How does a protein grip a surface crowded with charge? This site on GDP-mannose pyrophosphatase from Spirochaetes bacterium DG_61 mixes lysines, arginines and acidic residues with a few hydrophobic ones, across strands and helices. A binder must make up for the water it strips from these groups. Ours is a nanobody, with each chain numbered sequentially.

Target sequence: MSIHHKQFELPGGKKGNYFYMHTRGSAMTIPVAEDGKILLVKQYRYLMDEASLEIPCGGIKDGQSEEDAARAELIEETGYDCKKLKRVGGFVPYNGLSDEYCTVFIAWNLSKVEANPDETEQIEVVPLSPEEIDRLIQKNRILDGMSIAGWTLARNHIK

Starting nanobody: QVQLAETGGGLVQPGGARTLSCAASESIFSTYFIGWYRQAPGKPRELVAEISSAGGTKYGDSLKGRFTISRDNAANTVNLQMNNLAPEDTALYYCNAVFILDGERSDYWGQGTQVTVSS

Folding the sequences together gives this model.
Amino acid sequence: MSIHHKQFELPGGKKGNYFYMHTRGSAMTIPVAEDGKILLVKQYRYLMDEASLEIPCGGIKDGQSEEDAARAELIEETGYDCKKLKRVGGFVPYNGLSDEYCTVFIAWNLSKVEANPDETEQIEVVPLSPEEIDRLIQKNRILDGMSIAGWTLARNHIK
Amino acid sequence: QVQLAETGGGLVQPGGARTLSCAASESIFSTYFIGWYRQAPGKPRELVAEISSAGGTKYGDSLKGRFTISRDNAANTVNLQMNNLAPEDTALYYCNAVFILDGERSDYWGQGTQVTVSS
């Protein structure tokens, strides 16, 4: 993540300045269990001062493909790997601040990883039906904007 | 080119043990779910065990405890340890690698290795 400066031309030949956060992007993974429930995660968010119910998501590392990032974040946050992964779109989280692009995946055929319990024990996995997620968004109980955007893109691929 | 090579089949006495090994290319080994299937004469092919690249395992019904699947990262192999073998375990055992990306199934099969448990 870095701050970038770009200069552009204004009317009358004047120069303008634009500063933004540069990122390699992020990958979001909507995990669909065999019973059709979606595995959300509950995380404490310092700036919200509360637990937040979210879709697994994380930054793409150097040399990491979007697919590999999606799968790695799924494993880290839920303790599941997947046999089937599908890109369903993407969005720009904050186009006034950052060039971040979040790529959205759906994952099926989930496989529990025999794991590092320390990595998964501190993140609560919350299985919810698609309809429950719809309702929680409508009732303002899911506040993470990235989760709302990703869900909007993925929703029609799940039913 | 991506290939799977099975070894370890043969004749075994009842109650005996045997390890099957599936060698995979580095790209398959690091990405795919790799597993063992078996097919006895006159029966459909069935899952014996599979393991994700991250180590998650799944076993066919009633095979857990007798059969163990594992990864050998130094050798790029997926191994099936079979214990307490019985005549009903006689089958052609296949290595399989699978991953589905963007609707495209990448699915590779070995040629199979015969395990025969004498009666």

All structures and outcomes here are computed predictions, untested by experiment. Each mutant is built on and compared with the reference, the best design so far, beginning with the starting nanobody. Changes always refer to the binder, whose three binding loops are CDR1, CDR2 and CDR3.

## Valine in CDR1

What does p.Thr31Val do to a CDR1 residue whose backbone hydrogen-bonds to target Arg71?

The mutant scores far below the reference and has no reliable docking position. Valine keeps the backbone and roughly the shape of threonine, so the contact does not explain this. The lost hydroxyl may help organize the loop.

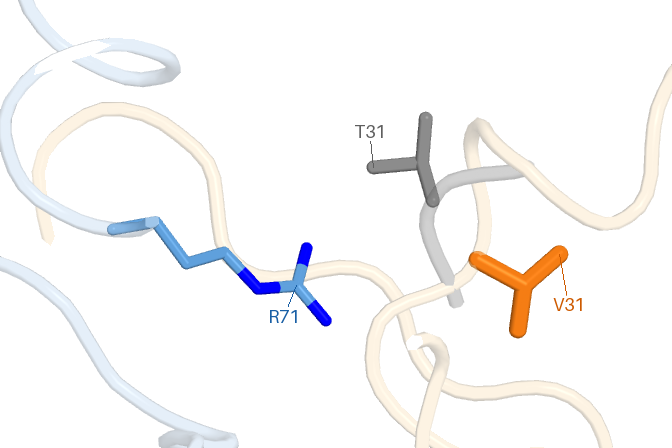
p.Thr31Val near Arg71, overlaid on the reference pose, with the old side chain gray, the new one orange and target residues blue. The close-ups each come from a single predicted structure, whose polar contacts are dashed; the discussion ignores those that don't recur across predictions.

## Moving aromatic rings

How do p.Thr31Phe, p.Phe33Gln and p.Phe99His fare together? Besides Thr31, they replace CDR1's Phe33, which rests against target Asp81, Cys82, Lys83 and Ser111, and CDR3's Phe99, which meets target Arg71, Lys83 and Leu85.

Predicted binding is much weaker, and the placement is uncertain. Making two packing residues more polar may be costly, though no change is isolated.

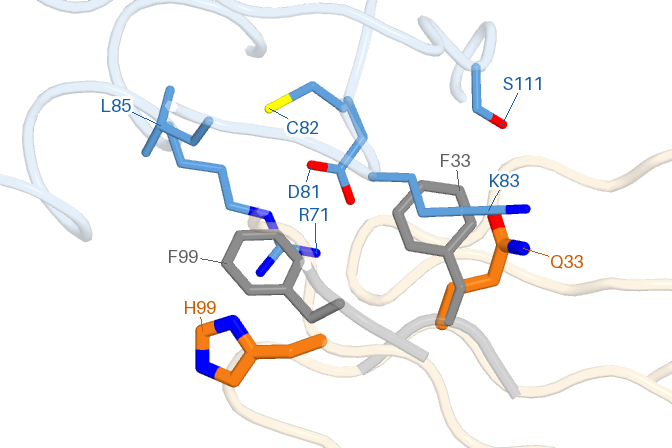
p.Phe33Gln and p.Phe99His overlaid near target Arg71, Asp81, Lys83 and Leu85.

## Glycine in CDR3

What follows when p.Phe99Gly alone removes the ring beside target Arg71, Lys83 and Leu85?

This is predicted to impair binding severely, leaving no convincing complex. Arginine and lysine have hydrocarbon stems that a ring can cover. Glycine probably forfeits that packing and loosens the loop.

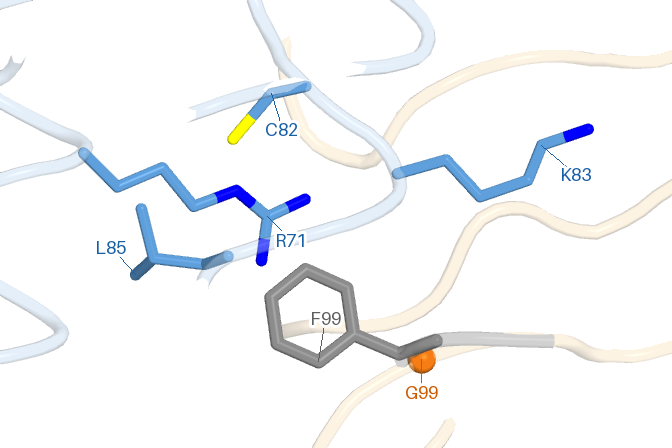
p.Phe99Gly overlaid near target Arg71, Cys82, Lys83 and Leu85.

## Proline, phenylalanine and methionine

What comes of p.Glu50Pro, p.Ala54Phe and p.Ile100Met? In CDR2, Glu50 forms a salt bridge with target Lys83, and Ala54 touches target Val113. In CDR3, Ile100 lies against target Lys84 and makes backbone-to-backbone hydrogen bonds with target Lys83 and Leu85.

The mutant falls far below the reference, with no settled pose. Proline cannot form the salt bridge and may distort the backbone, but the other changes could also contribute.

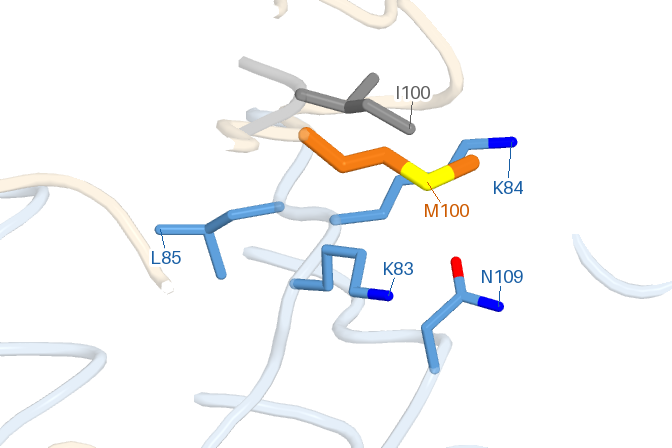
p.Ile100Met overlaid near target Lys83, Lys84 and Leu85.

## Exchanging hydrophobic shapes

How does the interface respond to p.Phe33Val, p.Val98Phe and p.Ile100Leu? Phe33 and CDR3's Val98 both contact target Lys83, while Ile100 contacts target Lys84.

Predicted binding is far weaker, and docking is unreliable. All three positions stay hydrophobic, which suggests that shape matters too.

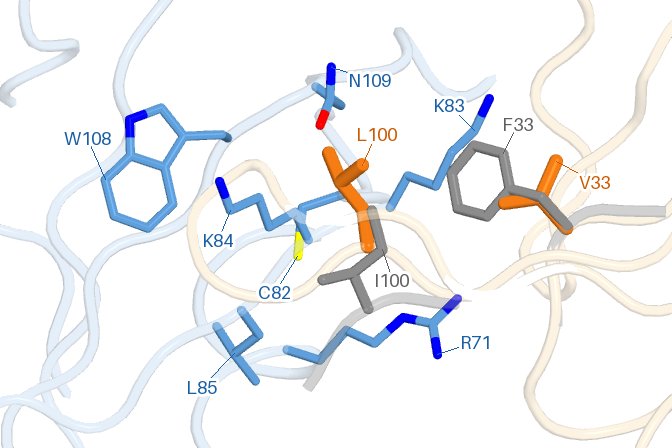
p.Phe33Val and p.Ile100Leu overlaid near target Cys82, Lys83 and Lys84.

## Serine, leucine and histidine

What about p.Ala54Ser, p.Ile100Leu and p.Leu101His? Ala54 meets target Val113, Ile100 meets target Lys84, and CDR3's Leu101 nestles against target Glu67 and Leu85.

This mutant scores well below the reference and cannot be placed confidently. Two nonpolar side chains become polar, a plausible cost. The leucine is shared with the previous mutant but is not tested alone.

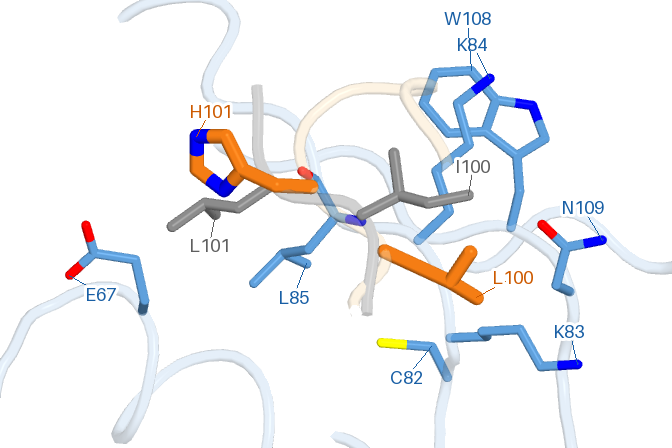
p.Ile100Leu and p.Leu101His overlaid near target Glu67, Lys84 and Leu85.

## Aspartate, isoleucine and tryptophan

What happens with p.Gly55Asp, p.Val98Ile and p.Phe99Trp? Gly55 in CDR2 has no steady contact, Val98 touches target Lys83, and Phe99 covers target Arg71, Lys83 and Leu85.

Predicted binding is stronger, and all three changes enter the reference. Trp99 keeps the old contacts and adds target Cys82. Ile98 still meets target Lys83, while Asp55 only grazes target Glu114. Broader packing is a likely reason, though the credit cannot be divided.

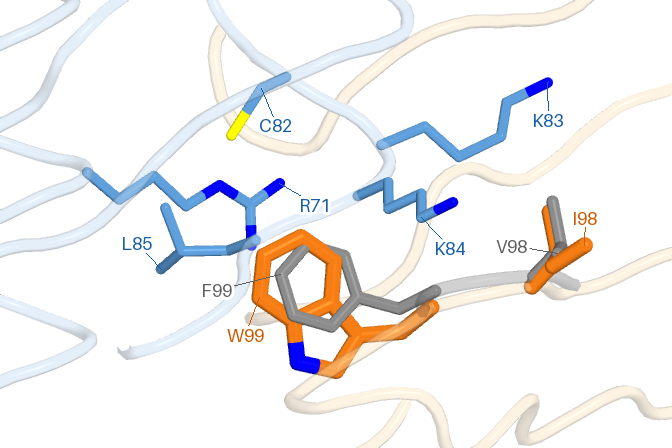
p.Phe99Trp and p.Val98Ile with target Arg71, Cys82, Lys83 and Leu85.

## Reversing a charge

What is the effect of p.Phe33Ser, p.Glu50Arg and p.Leu101Phe? Phe33 packs against target Lys83 and its neighbours, Glu50 pairs with that lysine, and Leu101 contacts target Glu67 and Leu85.

They are predicted to impair binding greatly, and no dependable pose emerges. Arginine could repel the lysine just as serine withdraws its cover, though neither effect is isolated.

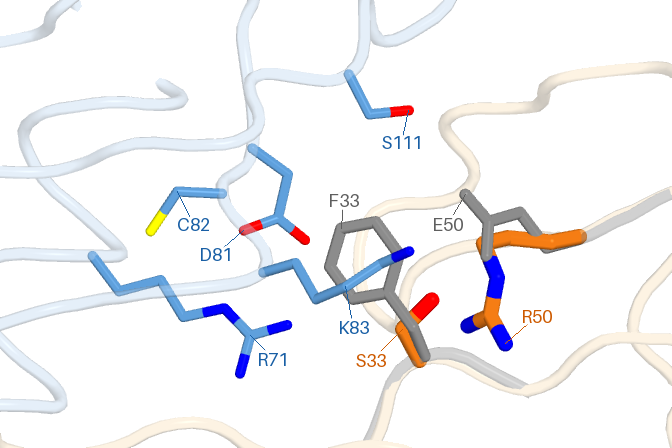
p.Phe33Ser and p.Glu50Arg overlaid near target Asp81, Cys82 and Lys83.

## Two tyrosines and an arginine

How do p.Phe33Tyr, p.Trp99Tyr and p.Ser106Arg perform? Both old rings contact target Cys82 and Lys83, whereas Ser106 in CDR3 has no lasting partner.

The mutant scores far below the reference, with its position unresolved. Tyrosine is aromatic, but its hydroxyl needs room and a hydrogen-bond partner, which these spots may lack. The arginine could also contribute.

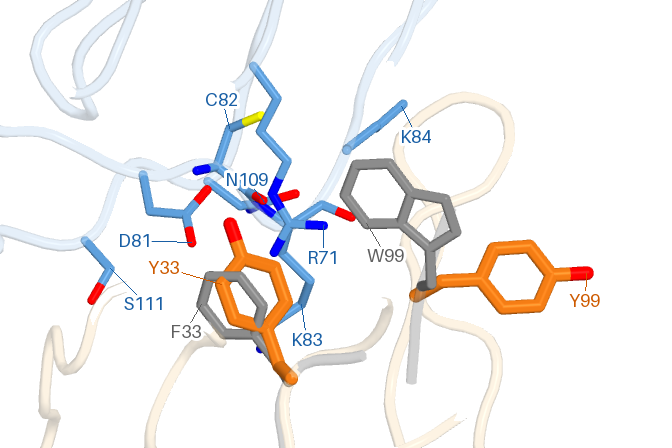
p.Phe33Tyr and p.Trp99Tyr overlaid near target Arg71, Asp81, Cys82 and Lys83.

## Glutamate in CDR3

What does p.Ile100Glu do where isoleucine lies against target Lys84 and bonds through its backbone to target Lys83 and Leu85?

It is predicted to improve binding and is carried into the reference. Glu100 keeps the backbone bonds and the packing, and adds a salt bridge with target Lys84. Glutamate probably suits both parts of the lysine, lying along its stem and pairing with its charged tip.

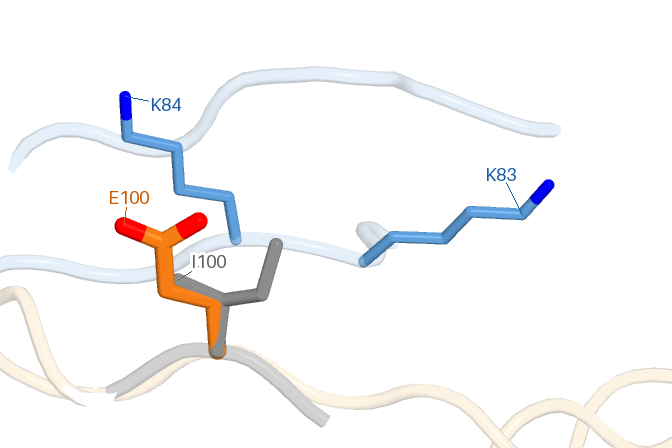
p.Ile100Glu with target Lys83 and Lys84.

## Serine in CDR3

How does p.Leu101Ser affect the spot where leucine contacts target Glu67 and Leu85?

Predicted binding is weaker, so the leucine stays. Ser101 hydrogen-bonds to target Glu67 but no longer packs against target Leu85. Binder Asp102 gains a salt bridge with target Arg87, yet also comes close to the like charge of target Glu67. The new polar bonds apparently do not repay the lost packing and possible repulsion.

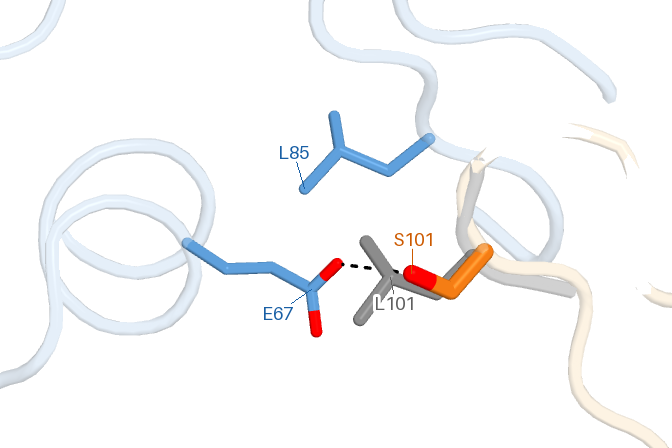
p.Leu101Ser with target Glu67 and Leu85.

## Three branched side chains

What results from p.Glu50Ile, p.Ser52Thr and p.Glu100Val? The glutamates pair with target Lys83 and Lys84 respectively, and CDR2's Ser52 hydrogen-bonds to target Asp81.

The mutant lands far below the reference and lacks a trustworthy pose. Removing both salt bridges is a likely cause, although threonine's extra methyl might also interfere.

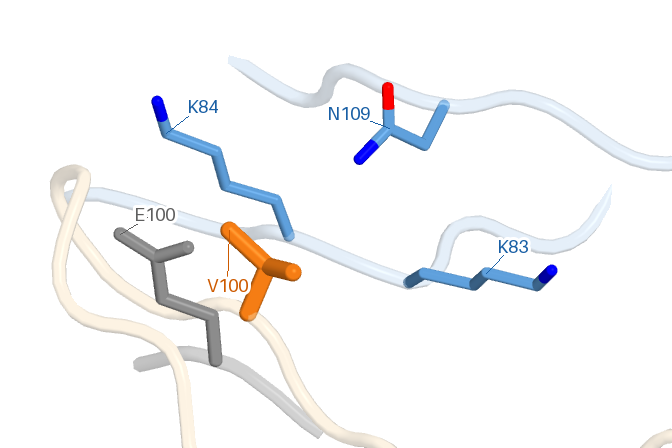
p.Glu100Val overlaid near target Lys83 and Lys84.

## Aspartate in CDR1

What does p.Thr31Asp bring to the position whose backbone bonds to target Arg71?

Predicted binding is much weaker, with no clear docking. A nearby arginine does not guarantee a salt bridge. Since valine also fares poorly, the loop may need threonine's combination of branching and hydroxyl, but the contacts cannot confirm this.

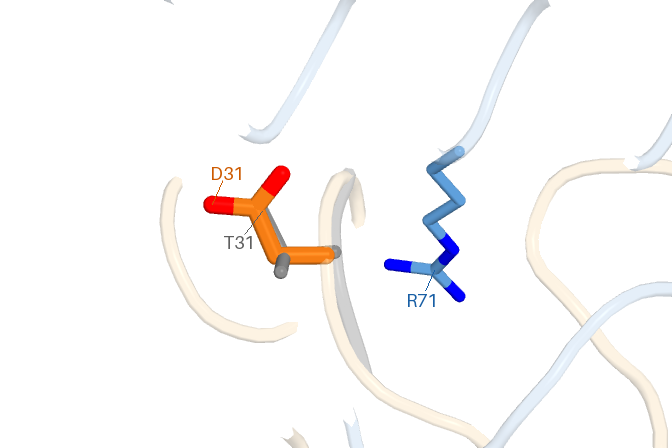
p.Thr31Asp overlaid near target Arg71.

## Threonine in CDR1

What happens when p.Phe33Thr alone replaces the ring against target Asp81, Cys82, Lys83 and Ser111?

The mutant scores far below the reference, and its placement is doubtful. Threonine is probably too small to span these four residues.

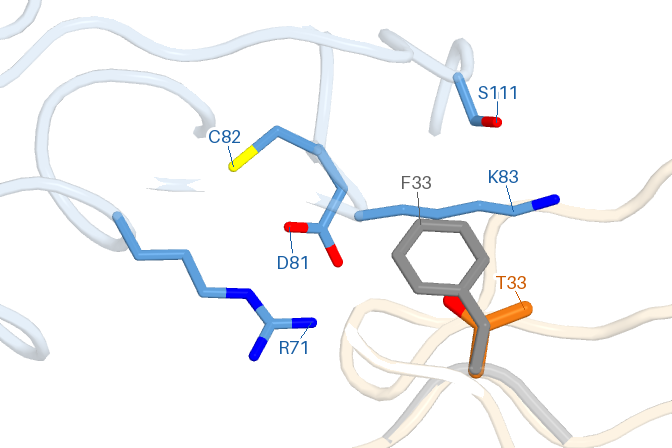
p.Phe33Thr overlaid near target Asp81, Cys82, Lys83 and Ser111.

## Alanine, leucine and proline

How do p.Thr31Ala, p.Phe33Leu and p.Ala54Pro act together? Thr31 bonds to target Arg71, Phe33 covers the patch around target Cys82, and Ala54 now just brushes target Ile75, Asp81 and Val113.

The combination is predicted to impair binding sharply, and yields no credible complex. Leucine lacks a flat face, alanine lacks a hydroxyl and proline constrains the loop. Any of these could be responsible.

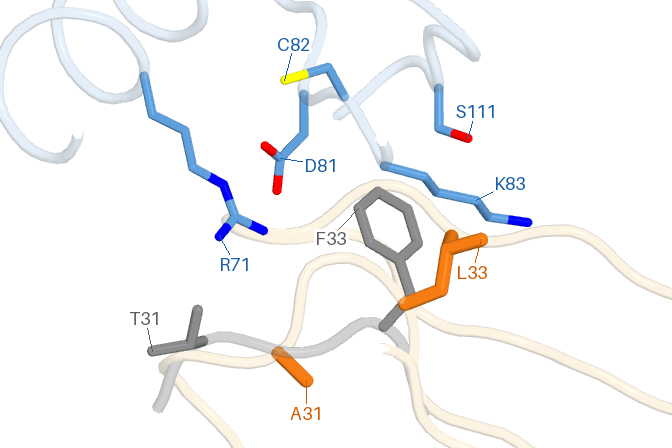
p.Phe33Leu and p.Thr31Ala overlaid near target Arg71, Asp81, Cys82 and Lys83.

## Two tyrosines and an isoleucine

What follows from p.Phe33Tyr, p.Trp99Tyr and p.Glu100Ile? The rings contact target Cys82 and Lys83, and the glutamate pairs with target Lys84.

Predicted binding is far weaker, without a secure pose. Earlier references dock with Ile100, so suspicion falls on the tyrosine pair, though it does not single out either one.

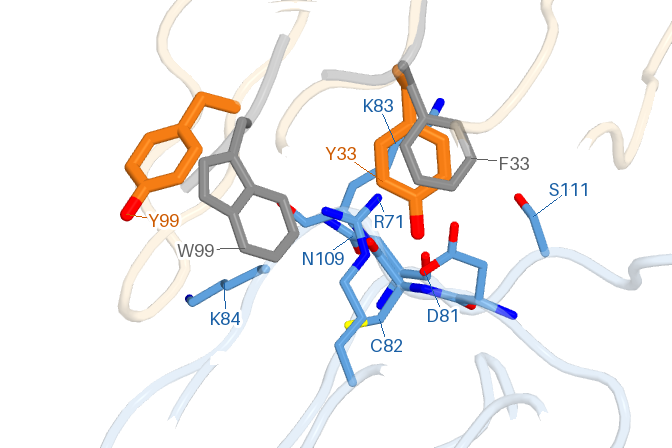
p.Phe33Tyr and p.Trp99Tyr overlaid near target Arg71, Cys82, Lys83 and Lys84.

## Tyrosine, threonine and arginine

What do p.Ser53Tyr, p.Ala54Thr and p.Glu100Arg do? Ser53 in CDR2 hydrogen-bonds to target Arg71, Ala54 skims the target, and Glu100 pairs with target Lys84.

This mutant scores far below the reference, and docking is uncertain. Arginine may repel the lysine, and the bulkier CDR2 residues may crowd the interface.

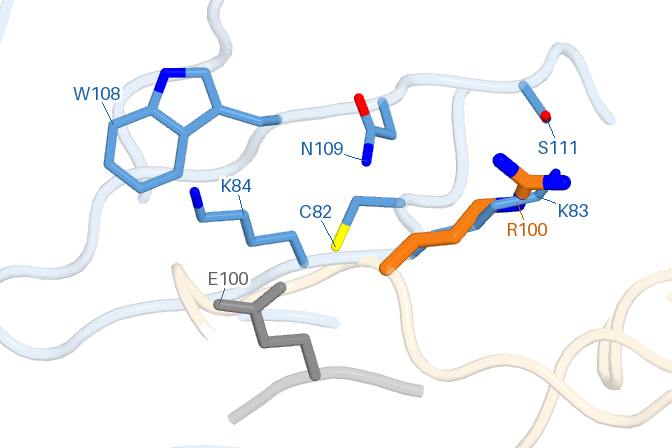
p.Glu100Arg overlaid near target Lys83 and Lys84.

## Lysine in CDR1

How does p.Phe33Lys fare in place of the ring contacting target Asp81, Cys82, Lys83 and Ser111?

Predicted binding is much weaker, with no reliable placement. Lysine could in principle pair with target Asp81, but it likely packs poorly and may repel target Lys83.

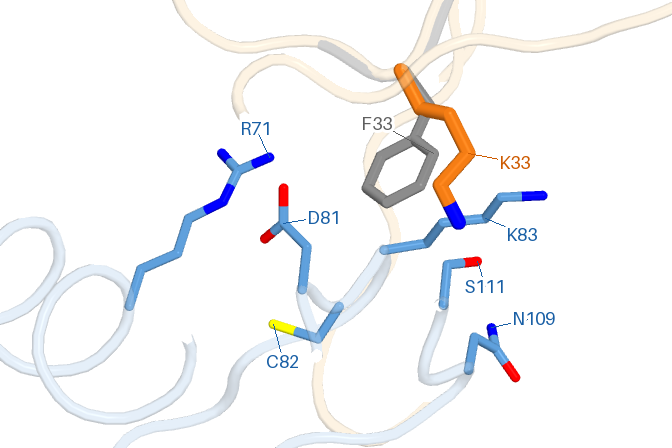
p.Phe33Lys overlaid near target Asp81, Cys82, Lys83 and Ser111.

## What the target asks for

The best design carries p.Gly55Asp, p.Val98Ile, p.Phe99Trp and p.Ile100Glu. It scores above the start, and its interface is predicted with confidence.

Final nanobody: QVQLAETGGGLVQPGGARTLSCAASESIFSTYFIGWYRQAPGKPRELVAEISSADGTKYGDSLKGRFTISRDNAANTVNLQMNNLAPEDTALYYCNAIWELDGERSDYWGQGTQVTVSS

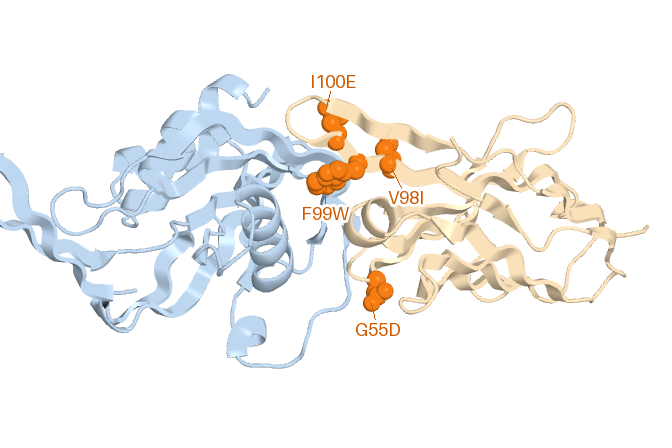
The final complex, with the target pale blue, the binder pale orange and side chains that differ from the start as orange spheres.

The predictions favor a CDR3 whose backbone pairs with the target strand, through binder Glu100 and Asp102. Around it they favor hydrophobic cover: Phe33 over target Asp81 to Lys83, Ile98 against target Lys83, Trp99 reaching from target Arg71 to Leu85, and Leu101 against target Leu85. Binder Glu50 and Glu100 supply negative charge for target Lys83 and Lys84.

The best design also retains small hydrogen-bonding side chains at binder Ser52 and Ser53, facing target Asp81 and Arg71, along with Thr31, whose importance its contact leaves unexplained.

The predictions argue against replacing binder Thr31 or Phe33, stripping the ring from position 99, or trading Leu101's packing for a hydrogen bond. Less directly, since these come only in combinations, they discourage paired tyrosines at binder positions 33 and 99 and positive charge at 50 or 100.